Client: One tyrosine stands out at this site, sitting on a target helix where both a helix and the tail of the binder meet it. The target is a gamma-glutamylcyclotransferase AIG2-like domain-containing protein, and the binder is a 91-residue minibinder.

The target sequence is: MKQHFLYFAYGSNMDLAQMQARCTGAEVVGIGVLADHVLCFPRHSVTRDCGVASISPRPGGKTLGVVYRLSAENIARLDAYEDFVVDRAAELNSYNRVEIEVLVDGRPHLVQTYIAVAHDGAHRPNAAYLRHLRDGASMHRFPEEYLTQLQDWT

The starting binder is: MSSEALDRIAELRRLHQRVLDRSGRLSEEATDPEGALRAWIEQFSLARRAVDAYDAIIRSPEISEEQKERAREGRAHVYALAPELKDGGDA

Predicted structure:
Amino acid sequence: MKQHFLYFAYGSNMDLAQMQARCTGAEVVGIGVLADHVLCFPRHSVTRDCGVASISPRPGGKTLGVVYRLSAENIARLDAYEDFVVDRAAELNSYNRVEIEVLVDGRPHLVQTYIAVAHDGAHRPNAAYLRHLRDGASMHRFPEEYLTQLQDWT
Amino acid sequence: MSSEALDRIAELRRLHQRVLDRSGRLSEEATDPEGALRAWIEQFSLARRAVDAYDAIIRSPEISEEQKERAREGRAHVYALAPELKDGGDA
């Protein structure tokens, strides 16, 4: 069996067109449910010129995302896009890749995801960036109550 | 403009030249899929460094508006060489 990785996307990589462009051949596994975390926007992206997504612990919170199956080549490309360098001090990266547990169809899976290195101050997403999140969530048919929560960030 | 600002701009031009040189050599260095991936990662990383350096110039209060305009032009050129950077990383 070839080496592959499961990756949980809760941000703009839920947009399949963007994800396929970054990681050609990425396969959608399903909707991931991450318990005790909420979506937040703790850092500014110069490239996006806006606040960009992360997740933060919150008892009782829930974050949904898309779980992809990725090749080793694709996870290496994704690390480059996320500015994660193995063995670089964590605070020097833009995002740090970590392993977490999510539910897919009610079953636990260990998946890779990215956590932003927070910047000081307040940050907000812009309309184009939120479009990626909303398009991704809608395309993958996330529960209506979650789609409503995403709209509240506008 | 100060000598220190000129030195920073000269260093940035050298970094930008490295991005150009790397872009032109990608196919020459890529002899297999693993080598091609490694070359792409190196080029992407170098281009990100150049963009970050341009952004530092643009945000600096001690740099003239004329030099900031030149920095915006240089940043745009780097984005043209590595358009994937415009999409940004953000989970």

How do they fit together?

Consultant: Every structure and binding effect here is predicted by computation, and none is measured in a laboratory. Your tyrosine is target Y81. The binder's second helix lays L37, W40 and F44 along target E73, R77, A80 and Y81, while binder R48 hydrogen-bonds to the backbone of A80 and Y81. The binder's tail, D87 to A91, reaches target residues including S12, R22, R48 and E82. Each round mutates the best design so far, the parent.

Client: The first round is Y79F. Binder Y79, on the third helix, only grazes target T47. What happens?

Consultant: Predicted binding is essentially unchanged, and the parent stays. F79 rests against T47, and binder I41 meets target A80, but neither these contacts nor the missing hydroxyl seems to count for much.

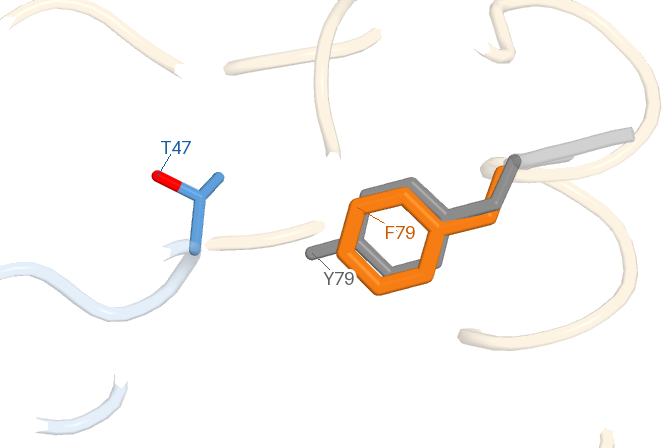
Y79F beside target T47, with the old side chain in gray, the new one in orange and target residues in blue. Throughout, dashed lines are the polar contacts of just the one model drawn; the description keeps to bonds found in a majority of the models.

Client: What about W40L? The tryptophan lies against target R77, A80 and Y81.

Consultant: Predicted affinity decreases. Leucine finds no lasting contact, the binder shifts, and binder L37 leaves target E73 and R77. Binder R48 also loses its bond to the Y81 backbone. Leucine is probably too small to cover the surface that the broad indole ring spans.

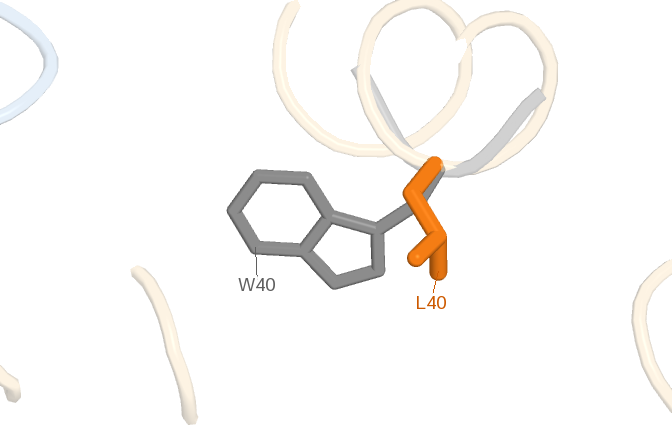
W40L, with the old binder laid onto the new pose and no target residue near enough to draw.

Client: In the tail, the backbone of D87 hydrogen-bonds to target R22 and R48. How does D87P fare?

Consultant: It makes little difference to predicted binding and is not kept. Proline gives up those bonds and leans on target T47, which suggests that they are dispensable or that the new contact offsets them.

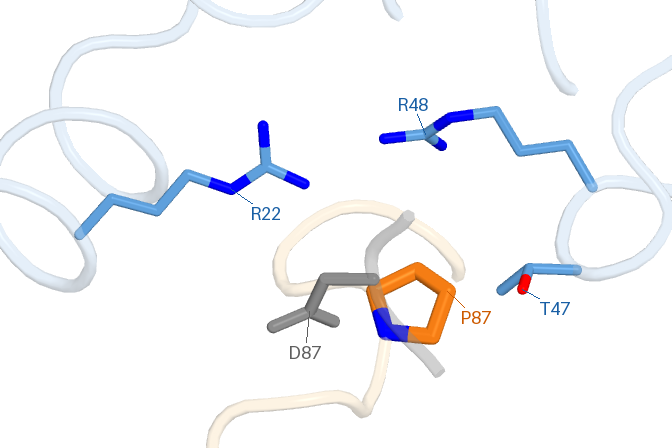
D87P with target R22, T47 and R48.

Client: Binder F44 sits against target A80 and Y81. What does F44R do?

Consultant: It is predicted to weaken binding severely. No reliable bound arrangement emerges, so there are no new contacts to describe. The likely problem is that a charged group, which needs water or polar partners, replaces a ring covering a nonpolar patch.

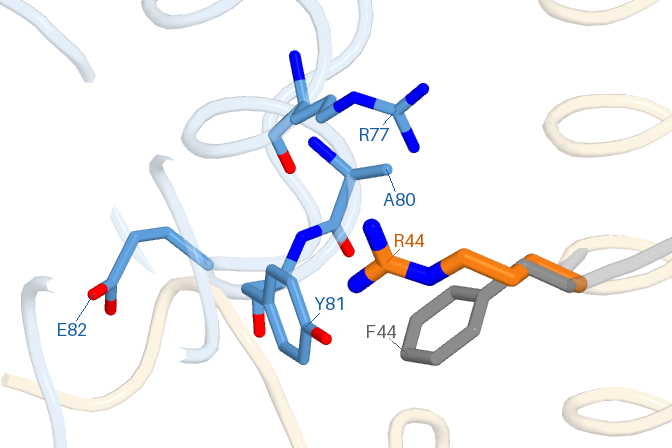
F44R laid onto the parent's pose, with target R77, A80, Y81 and E82.

Client: And D90N? Binder D90 forms a salt bridge with target R48, hydrogen-bonds to S12 and, through its backbone, to E82, and touches target V52 and Y129.

Consultant: Predicted affinity holds about level, so D90 stays. Asparagine hydrogen-bonds to target R48, keeps the packing, and bonds through its backbone to S12 and Y129. A neutral polar group can apparently stand in for the charge.

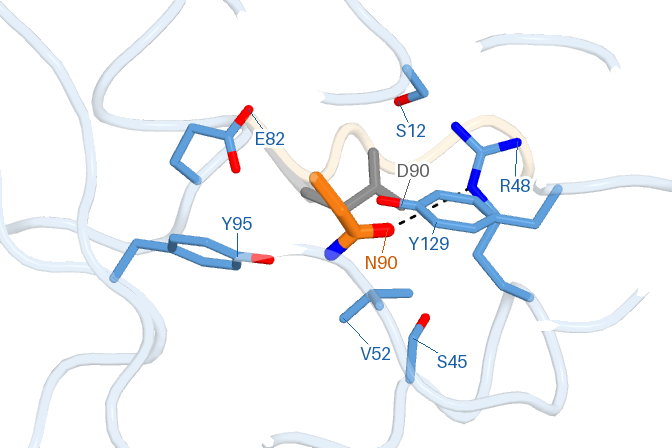
D90N among target S12, S45, R48, V52, E82, Y95 and Y129.

Client: Farther along the second helix, D55 touches target V46. What comes of D55Y?

Consultant: Predicted binding is improved, and this becomes the parent. Tyrosine still lies on V46 and adds a hydrogen bond to target H44. Its ring plausibly suits valine better than a carboxylate does, while carrying a hydroxyl out to the histidine. Elsewhere, binder I41 settles on target A80 and the tail trades some contacts.

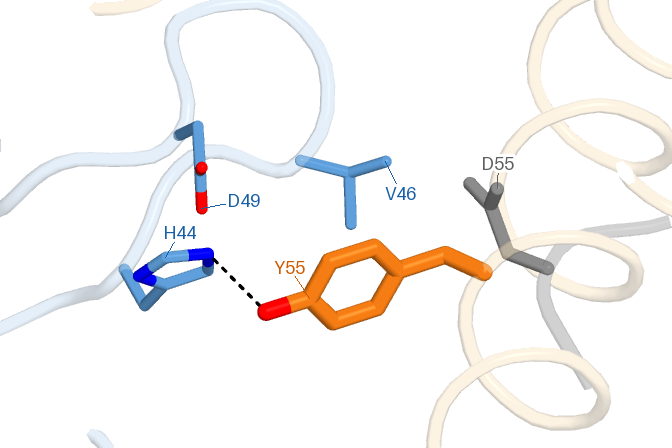
D55Y with target H44, V46 and D49.

Client: Next is L37W, where the leucine rests on target E73 and R77.

Consultant: Predicted affinity decreases sharply. Tryptophan touches E73 and A76 but not R77. Binder W40 loses target A80, and binder G89 loses its bond to target R22. The larger ring may disturb the seating of W40, one helical turn away.

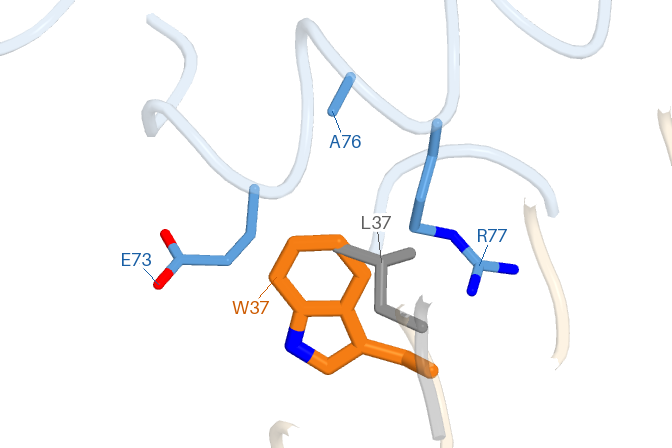
L37W with target E73, A76 and R77.

Client: How about W40N, replacing the ring that covers target R77, A80 and Y81?

Consultant: Predicted binding is greatly reduced, and the binder cannot be placed on the target with confidence. Taken with leucine, this suggests that the position needs a large nonpolar surface, and asparagine is both small and polar.

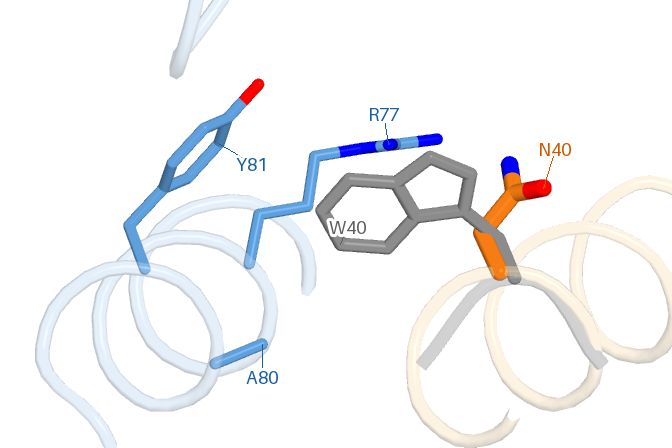
W40N laid onto the parent's pose, with target R77, A80 and Y81.

Client: D87P comes up again, now alongside Y55. In this parent, the D87 backbone still bonds to target R22 and R48.

Consultant: There is no real change in predicted binding, and the parent stands. This time proline has no stable partner. Binder Y55 loses its bond to target H44 and touches T47, while binder R59 reaches target D49 and the V46 backbone. The gains and losses may cancel.

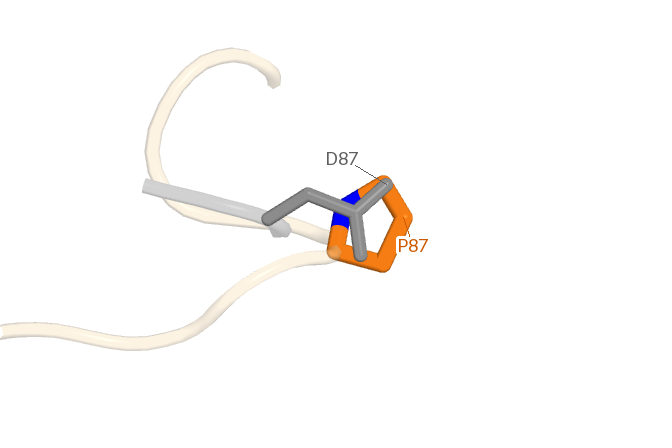
D87P, with the old binder laid onto the new pose and no target residue within drawing range.

Client: What of G89D? The glycine's backbone hydrogen-bonds to target R22.

Consultant: Predicted affinity stays about the same, so glycine remains. D89 bonds to target S45 instead, and binder D90 picks up bonds to target S12, R22 and Y129. Extra hydrogen bonds need not help, perhaps because polar groups must give up water to form them.

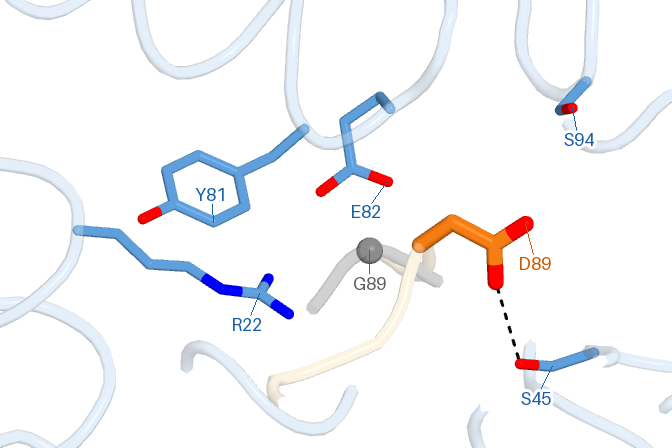
G89D with target R22, S45, Y81, E82 and S94.

Client: Binder E66, on the third helix, has no lasting contact with the target. Does E66A matter?

Consultant: Predicted binding is effectively unchanged, and the mutation is left behind. Alanine makes no contact either, as fits a position away from the interface. Binder G89 loses its bond to target R22, at no evident cost.

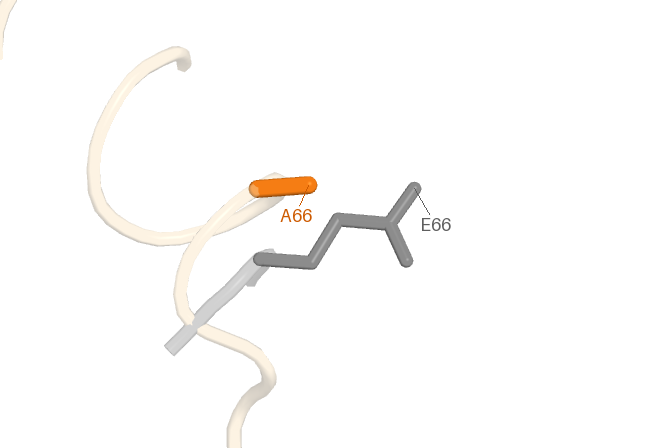
E66A, with no target residue close enough to show.

Client: Then F44V, at the phenylalanine on target A80 and Y81?

Consultant: This is predicted to weaken binding. Valine only brushes A80 and no longer reaches Y81, so nonpolar character alone seems insufficient. Contacts gained elsewhere, including a salt bridge from binder R48 to target D83, do not make up the difference.

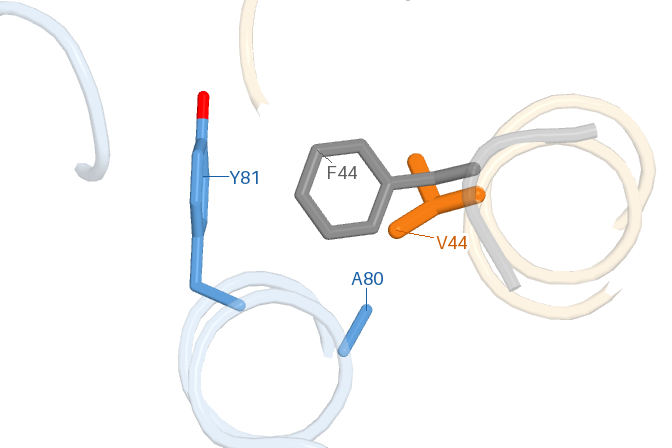
F44V with target A80 and Y81.

Client: A91S changes the binder's C-terminal residue. The alanine touches target Y10 and Y95, and its backbone bonds to G11, S12 and E82.

Consultant: Predicted affinity increases, and S91 joins Y55 in the parent. Serine adds a side-chain hydrogen bond to target E82 and stays against Y95, while its backbone bonds to S12, E82 and Y129. The Y10 and G11 contacts go, and nearby tail bonds rearrange. The hydroxyl probably helps by giving the glutamate a partner with little added bulk.

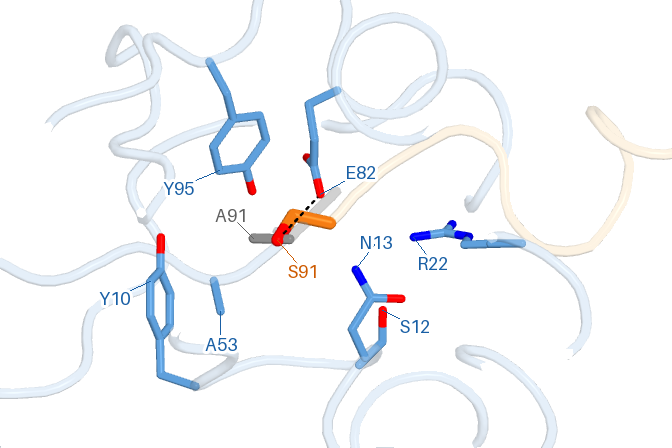
A91S among target Y10, S12, N13, R22, A53, E82 and Y95.

Client: How does F44I compare with this parent, whose F44 still meets target A80 and Y81?

Consultant: Predicted binding is reduced. Isoleucine keeps A80 but misses Y81, and a new hydrogen bond from binder Y79 to target T47 does not compensate. As with valine, a branched aliphatic side chain seems to lack the reach and flat face of the ring.

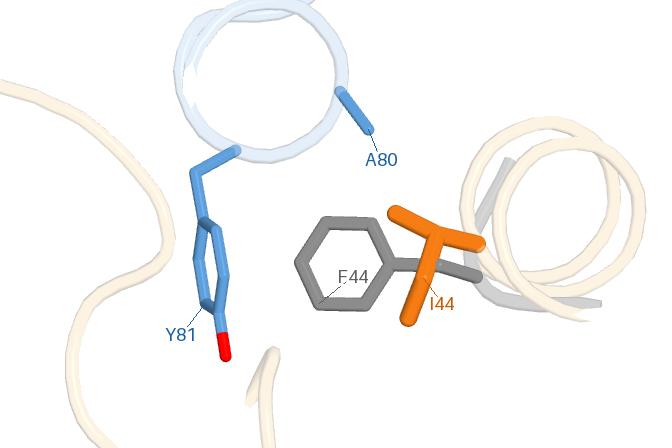
F44I with target A80 and Y81.

Client: Binder D52, on the second helix, makes only glancing contact with target V46. What follows from D52V?

Consultant: It is predicted to strengthen binding and is carried forward. Binder V52 now packs against target V46, with no other change in contacts. The likely gain is a nonpolar pairing in place of a charge beside a hydrophobic side chain.

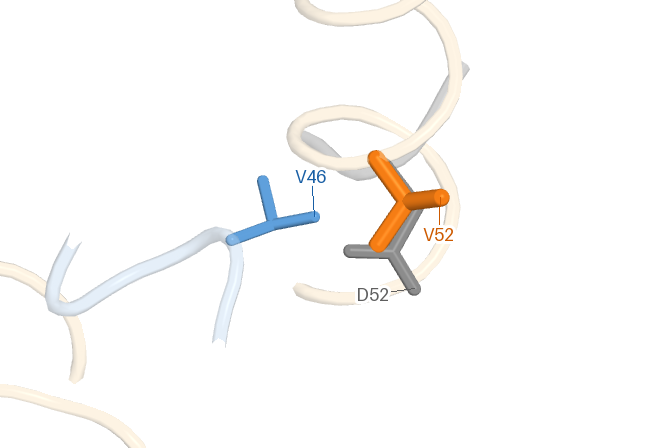
D52V with target V46.

Client: And Y55N? The tyrosine hydrogen-bonds to target H44 and lies on V46.

Consultant: Predicted affinity decreases steeply. Asparagine still touches V46, but the H44 bond is gone. Like the original aspartate, it is probably too short to reach the histidine and offers the valine little nonpolar surface.

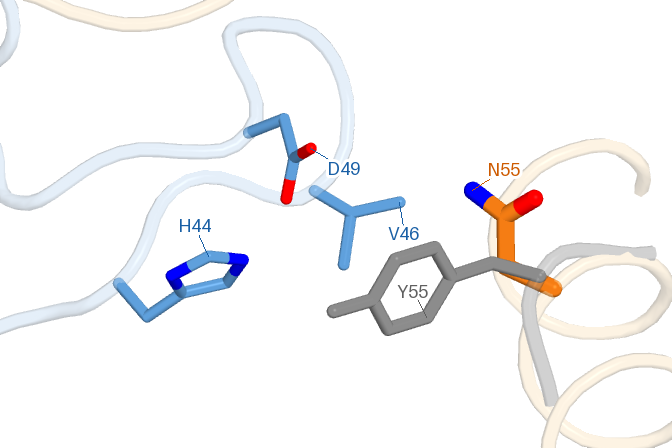
Y55N with target H44, V46 and D49.

Client: Binder E84, in the loop leading into the tail, leans on target Y81. What does E84D do?

Consultant: Predicted binding is about unchanged, so the parent is retained. The shorter aspartate only skims target R77 and Y81, and binder S91 loses its side-chain bond to target E82. That cautions against crediting this bond alone for the serine's advantage.

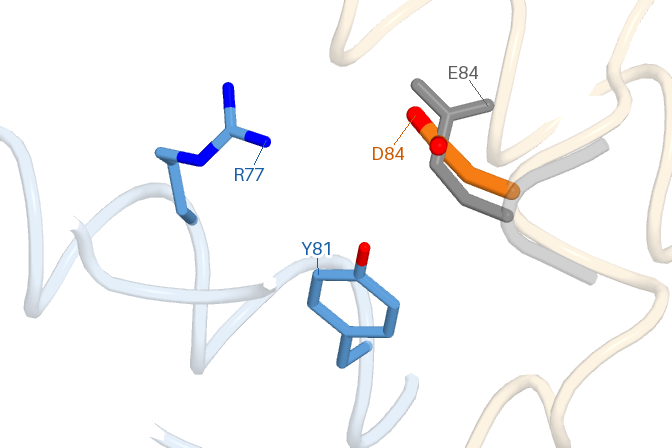
E84D with target R77 and Y81.

Client: Which design comes out best overall?

Consultant: The one carrying D52V, D55Y and A91S. Its predicted binding is greatly improved over the start, and its interface is modelled with confidence.

Its sequence is: MSSEALDRIAELRRLHQRVLDRSGRLSEEATDPEGALRAWIEQFSLARRAVVAYYAIIRSPEISEEQKERAREGRAHVYALAPELKDGGDS

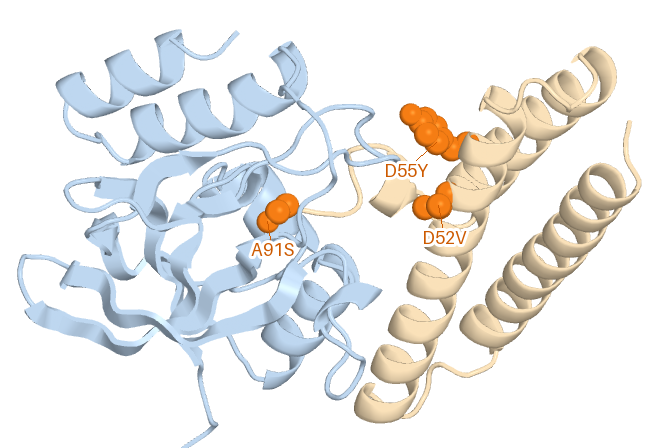
The whole final complex, with the target in pale blue, the binder in pale orange and side chains that differ from the start as orange spheres.

Client: So what does this target want from a binder?

Consultant: The predictions favor large aromatic side chains against the target helix bearing R77, A80 and Y81: tryptophan at binder position 40 and phenylalanine at 44. Smaller replacements reduce predicted binding, and the polar or charged ones tried reduce it far more. Bulk is not welcome everywhere, since position 37 strongly prefers leucine to tryptophan. Binder I41 and R48 also contact this helix, though no mutation tests them.

At the target loop holding H44 and V46, the predictions favor a nonpolar valine at binder position 52 and a tyrosine at 55, which can both pack and hydrogen-bond. Short polar or acidic side chains are the ones to avoid there.

In the tail, they favor a small hydroxyl-bearing residue, serine, at position 91 near target E82. The mutations tried at binder positions 84, 87, 89 and 90, like those at 66 and 79, leave predicted affinity about where it is, so these look like the more forgiving places in the design.